# A nanobody interface with ribosomal silencing factor RsfS

The target, ribosomal silencing factor RsfS: MIEQALIESRNWAEVAFDAADDMQASNIVLLDVQEACEFADYFVILTADSSRQLRALVEDIEEQMSAVGAHLHHVEGTHNSGWILMDYGGVIVHMMGPDERDYYGLENVWPEARRIRIIP

The starting nanobody, numbered sequentially along its chain: QVQLVESGGGLVQPGGSLRLSCAASGITSDLNFPGWYRQAPGKQRELVARSTNDDNTKYADSVKGRFTISRDNDKSTVYLQMNSLKPEDTAVYYCNIVIIDLSGPGIQESWGQGTQVTVSS

Backbone model:
């Protein structure tokens, strides 16, 4: 049961990662946080260069995740804030502008987190 | 600015129960994840329970079925109900919270001072 839930979270993280890549987001990282923050299994962190791109990413990721049965529990941030967070429970998607990406350094907050996939 | 104060620790016999409380103040975002950790003498701090949104609550294997994390948002308080206590549960218990605040500070992690739990016959 625990192993099956982790397989689902990994599949959901891969879906979000691939959707971000298809929408040409940059600097995409799939981060394993299972032994780091412990309130989620994976982060998917991506950079978007405009509010238009952020809006499109939110819509497409939500559509793709819903299609594979991932339920959206919470959305934080706005298109104008430079950081949008989509909480699917075991997977949290972080969409950031370039300045916010550098300022907050999410992939470095917990040294225990492991980078699984990276697209520059 | 975030402050966490634990209470409810003490001495209890094996098989007994305790309820730990963590009073939180200074929390500025509804997106937060409280948890409980413990540290026995000479050992590393370990996760006991981590509250998440709804279905993703995590427990250490050694406490599953015996411990329950909960929260009362009206009182800004997080609880750890500990049942069927064993000598191996003896440790200092720490409240922890991770806060995600997109309004400026980003991710913050805060710890309480700890409360001692001793399980002894």
């Amino acid at each position: 049961m625990i192993e099956q839930a982790l397989i689902e979270s990994r599949n959901w993280a891969e879906v979000a990662f691939d959707a971000a890549d298809d929408m040409q987001a940059s600097n995409i990282v799939l981060l394993d946080v299972q032994e780091a923050c412990e309130f989620a299994d994976y982060f998917v962190i991506l950079t978007a260069d405009s509010s238009r791109q952020l809006r499109a990413l939110v819509e497409d990721i939500e559509e793709q995740m819903s299609a594979v049965g991932a339920h959206l529990h919470h959305v934080e941030g706005t298109h104008n804030s430079g950081w949008i967070l989509m909480d699917y429970g075991g997977v949290i998607v972080h969409m950031m502008g370039p300045d916010e990406r550098d300022y907050y350094g999410l992939e470095n907050v917990w040294p225990e987190a492991r980078r699984i996939r990276i697209i520059p | 600015q975030v402050q966490l104060v634990e209470s409810g620790g003490g001495l209890v016999q094996p098989g007994g129960s305790l309820r730990l409380s963590c009073a939180a103040s200074g929390i500025t975002s509804d997106l937060n994840f409280p948890g409980w950790y413990r540290q026995a003498p000479g050992k590393q701090r370990e996760l006991v329970a981590r509250s998440t949104n709804d279905d993703n609550t995590k427990y250490a294997d050694s406490v599953k079925g015996r411990f329950t994390i909960s929260r009362d948002n009206d009182k800004s308080t997080v609880y750890l109900q500990m049942n069927s206590l064993k000598p191996e549960d003896t440790a200092v218990y720490y409240c922890n919270i991770v806060i995600i605040d997109l309004s400026g500070p980003g991710i913050q992690e805060s710890w309480g001072q700890g409360t001692q739990v001793t399980v002894s016959s």

Every structure and every effect on binding reported here came from computation, and none from experiment.

Mutant 1. Variant G104->R, assessed against the target, showed a large loss in predicted affinity. The binder's G104, in CDR3, had formed a backbone hydrogen bond with Y104 of a target helix. With arginine there, the model could not place the binder reliably. The loop may have needed glycine's small size or backbone freedom, and the starting sequence remained the working design.

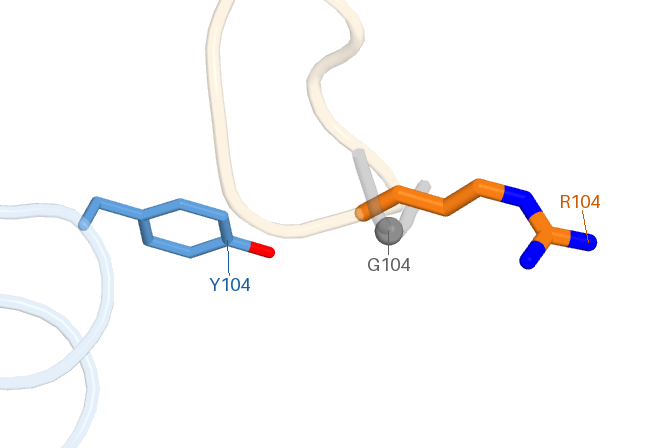
G104->R beside target Y104, with the mutant laid onto the earlier design's pose, the old side chain gray, the new one orange and target residues blue. Each close-up shows one of several predicted models, with close polar atoms joined by dashes; the text counts only contacts that most of the models share.

Mutant 2. With D54->P, in CDR2, the binder's modelled affinity was raised relative to the working design. The aspartate had only grazed H73 on a target strand, whereas proline rested its ring against it. The neighboring binder residue N53 gained contact with target D87, although binder L31 lost target E76 and binder R50 lost a hydrogen bond to the backbone of target C37. Better packing and a stiffer loop plausibly outweighed these losses. The edit was carried forward.

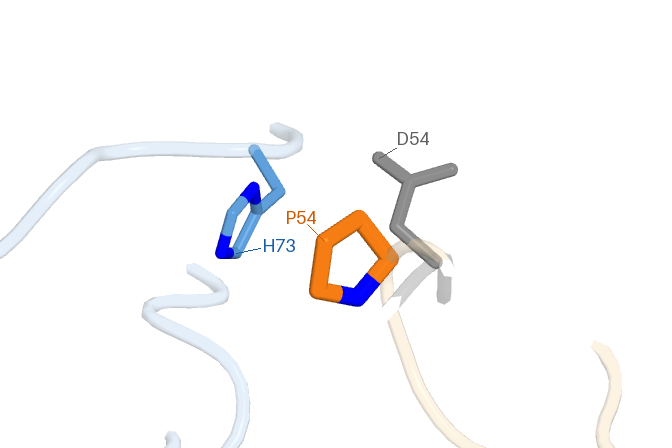
D54->P, shown with target H73.

Mutant 3. Given T52->R, also in CDR2, the model expected improved binding. Threonine had touched only F39, in an exposed target loop. Arginine kept that contact, extended along A40, hydrogen-bonded to the backbone of E38 and formed a salt bridge with D41. A long, positively charged side chain evidently suited a loop that offered both a hydrophobic surface and acidic partners. This edit joined D54->P in the working design.

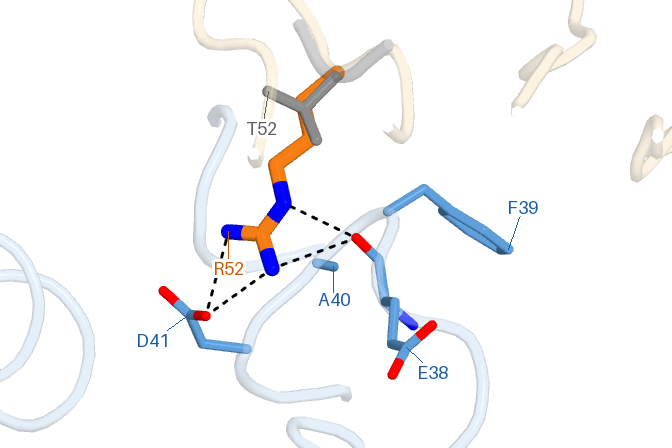
T52->R, shown with target E38, F39, A40 and D41.

Mutant 4. According to the model, F33->Y, in CDR1, likely had little effect on binding. Both rings lay against target F39, and the tyrosine hydroxyl added a hydrogen bond to target D87. Meanwhile the binder's framework residue Y37 lost its hydrogen bond to target E38. One polar interaction may simply have offset the other, and the working design kept F33.

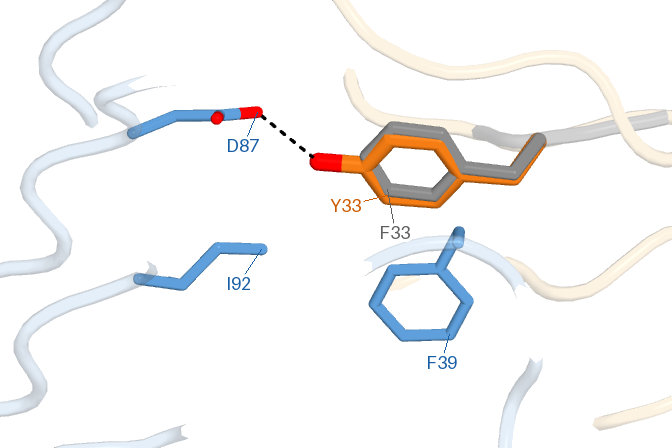
F33->Y, shown with target F39, D87 and I92.

Mutant 5. The L31->I variant's predicted affinity sank far below that of the working design. In that design, L31 of CDR1 lay across the target strand residues H74, E76 and L85. The isoleucine mutant yielded no trustworthy binding geometry, so there were no new contacts to explain the result. Equal size and similar hydrophobicity had not made the two isomers interchangeable, and leucine stayed.

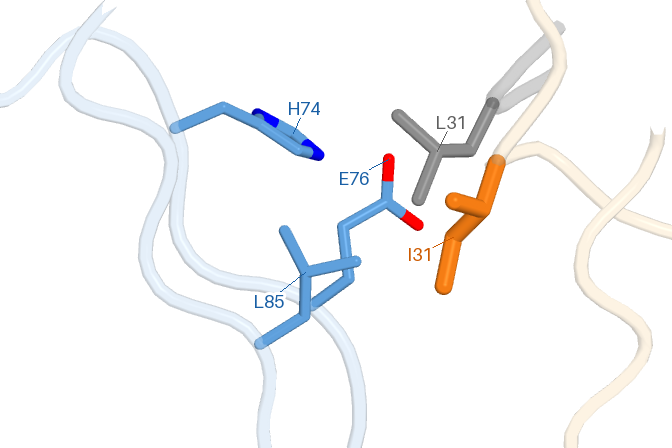
L31->I, shown with target H74, E76 and L85.

Mutant 6. Variant L31->T showed essentially no change in computed affinity. Threonine kept leucine's contacts with target H74 and L85 and hydrogen-bonded to H74 and E76, engaging the latter through its backbone as well. Elsewhere, binder S29 gained a hydrogen bond to target E76, and binder K58 and L102 reached target E38 and L85, respectively. Polar bonds perhaps made up for a smaller hydrophobic surface. Since threonine, like isoleucine, branches at the beta carbon, branching alone could not account for the previous result. The edit was not adopted.

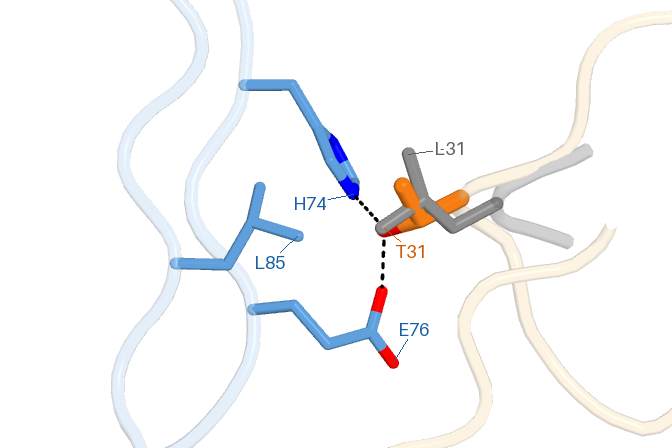
L31->T, shown with target H74, E76 and L85.

Mutant 7. With G106->W, in CDR3, the modelled affinity was lowered. Glycine had made only glancing contact with target W83 and Y104, while tryptophan pressed against both and against target L106 and W110. Binder N53 shifted from target D87 to H73, and binder I107 gained target F39, but binder L47 and R50 lost their packing with target E38 and F39, respectively. Binder D101 also came close to the like-charged target E76. The large ring seemed to have gained local contact at the expense of the wider fit, so G106 was retained.

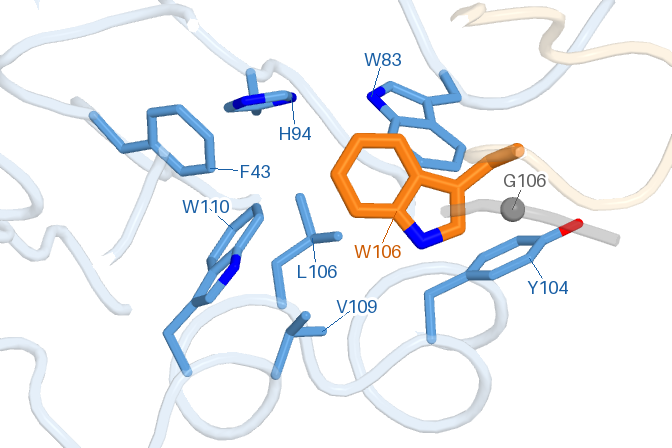
G106->W, shown with target residues including W83, Y104, L106 and W110.

Mutant 8. Given V98->I, in CDR3, the model expected binding to be about unaltered. Valine had rested against target F39, and isoleucine, one carbon larger, touched both F39 and C37. The site apparently had room for the extra carbon but gained little from it. The working design kept valine.

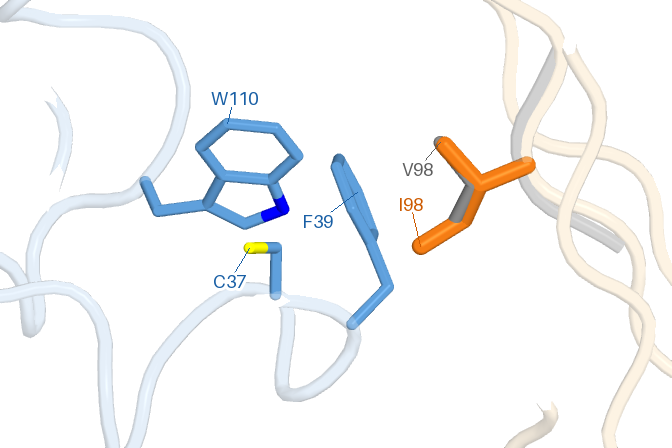
V98->I, shown with target C37, F39 and W110.

Mutant 9. By the model's account, L31->Y likely enhanced binding. Tyrosine preserved leucine's contacts with target H74, E76 and L85 and reached on to D87, both touching it and hydrogen-bonding to it. Binder Y37 lost its hydrogen bond to target E38, and binder I100 lost target L85. A broad ring tipped with a hydroxyl appeared well matched to this mixed hydrophobic and acidic surface. The edit was added to the working design alongside T52->R/D54->P.

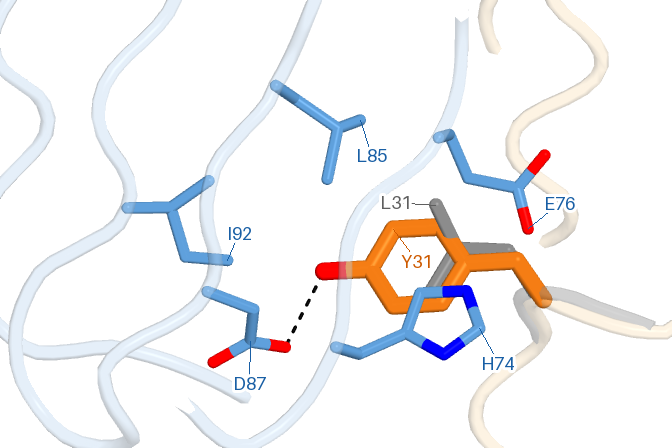
L31->Y, shown with target H74, E76, L85, D87 and I92.

Mutant 10. The L102->P variant's predicted affinity stayed roughly level with that of the working design. Leucine at this CDR3 position had lain against target E76 and W83. Proline maintained both contacts and added target G77, which suggested that either nonpolar side chain could cover the patch. L102 was left in place.

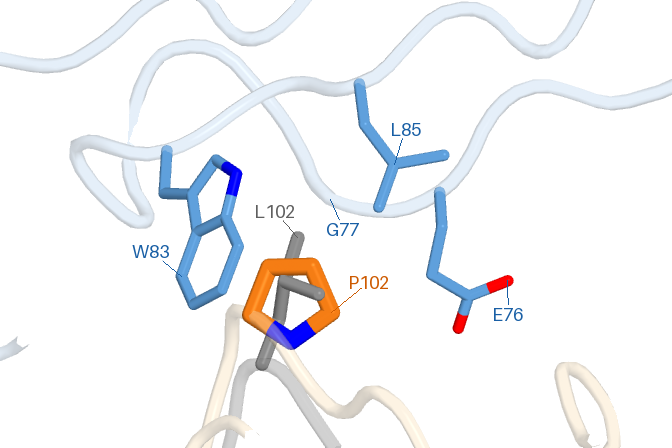
L102->P, shown with target E76, G77, W83 and L85.

Mutant 11. Variant F33->W showed a steep loss in computed affinity. Tryptophan kept phenylalanine's contact with target F39 and also reached I92. However, binder R52 lost target A40 and its salt bridge with D41, and binder N53 lost target D87. New hydrogen bonds from binder R50 and R52 to the target backbone at E38 and F39, and packing between binder Y37 and target E38, did not compensate. Because tyrosine had been tolerated, the wider double ring was probably what disturbed the neighboring CDR2. The edit was discarded.

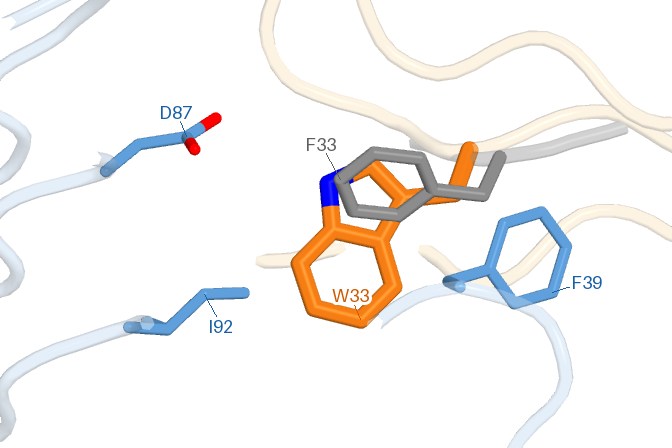
F33->W, shown with target F39, D87 and I92.

Mutant 12. With Y31->R, the modelled affinity fell relative to the working design. Arginine still touched target H74 and L85, hydrogen-bonded to H74 and formed salt bridges with E76 and D87. Binder Y37, R50 and I100 recovered earlier contacts, while binder N53 lost target D87. The contact tally did not explain the decline, although exposed salt bridges often yield little once the cost of shedding water is paid. Tyrosine was retained.

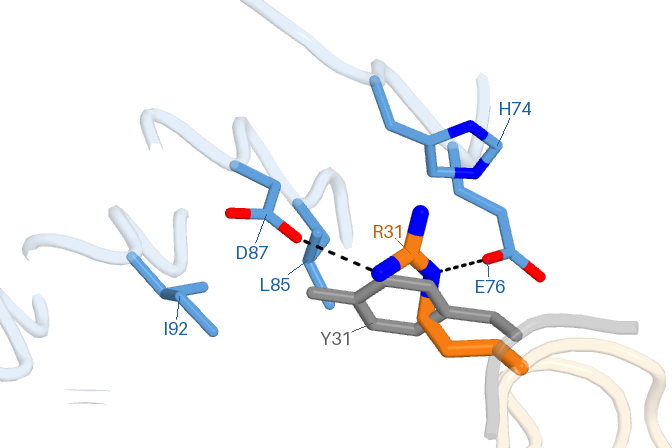
Y31->R, shown with target H74, E76, L85, D87 and I92.

Mutant 13. Given G104->A, the model expected diminished binding. The glycine's backbone hydrogen bond to target Y104 disappeared, and alanine formed no lasting contact in its place. Nearby in CDR3, I100 lost target W83, while I107 picked it up and L102 gained target I84. That one methyl group could rearrange the loop supported the inference, drawn from arginine, that this position needed glycine. G104 stayed.

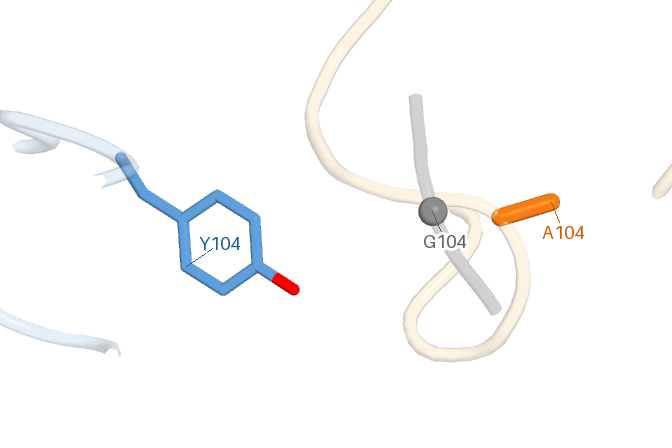
G104->A, shown with target Y104.

Mutant 14. In the model's estimate, Y31->N likely weakened binding greatly. Asparagine made only a hydrogen bond to target E76, giving up all of tyrosine's packing and its bond to D87. The return of the hydrogen bond between binder Y37 and target E38 did not make up for this. Threonine and arginine had both kept contact with target H74 and L85, so leaving these uncovered may have contributed to the loss. The working design was unchanged.

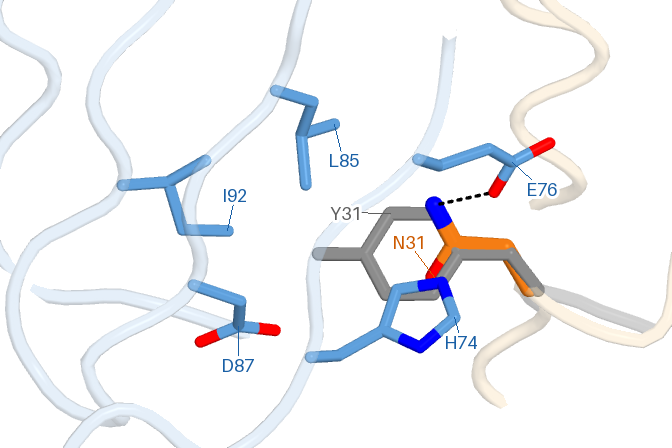
Y31->N, shown with target H74, E76, L85, D87 and I92.

Mutant 15. The G106->S variant's predicted affinity dropped far below that of the working design. Serine made firmer contact with target W83 than glycine had, but binder I100 lost W83, binder G104 lost its hydrogen bond to target Y104, and binder N53 lost target D87. Since a small side chain and a large one had both been unfavorable here, the loop's shape probably depended on glycine's backbone freedom. The edit was not kept.

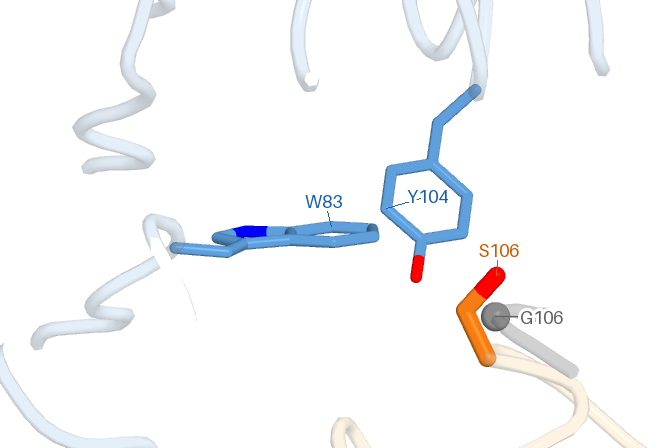
G106->S, shown with target W83 and Y104.

The best design overall was that of mutant 9, L31->Y/T52->R/D54->P. Its interface was modelled with confidence, and its predicted binding was far better than that of the starting nanobody.

Its sequence: QVQLVESGGGLVQPGGSLRLSCAASGITSDYNFPGWYRQAPGKQRELVARSRNPDNTKYADSVKGRFTISRDNDKSTVYLQMNSLKPEDTAVYYCNIVIIDLSGPGIQESWGQGTQVTVSS

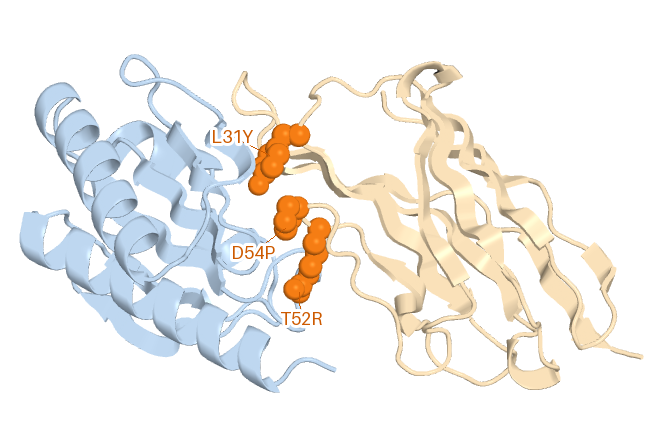
The whole final complex, with the target pale blue, the binder pale orange and the side chains that differ from the start as orange spheres.

At the target loop from E38 to D41, the predictions favored hydrophobic contact bordered by positive charge. Binder F33, V98 and I100 gathered around target F39, binder L47 and R50 lay against E38, and binder R52 and K58 formed salt bridges with D41 and E38, respectively. On the target strands, they favored tyrosine at binder position 31, covering H74, E76 and L85 while bonding to D87, and proline at position 54 against H73, with N53 also bonding to D87. In CDR3, nonpolar residues at positions 100, 102 and 107 covered target W83, L106 and W110, and glycine was preferred at both 104 and 106.

The model tolerated tyrosine at binder position 33, isoleucine at 98 and proline at 102, without clear benefit. It disfavored tryptophan at 33, isoleucine, asparagine or arginine at 31, and every replacement tried for the two CDR3 glycines. Overall, the predictions favored side chains that extended an existing contact while leaving the binder's loops in register with the target.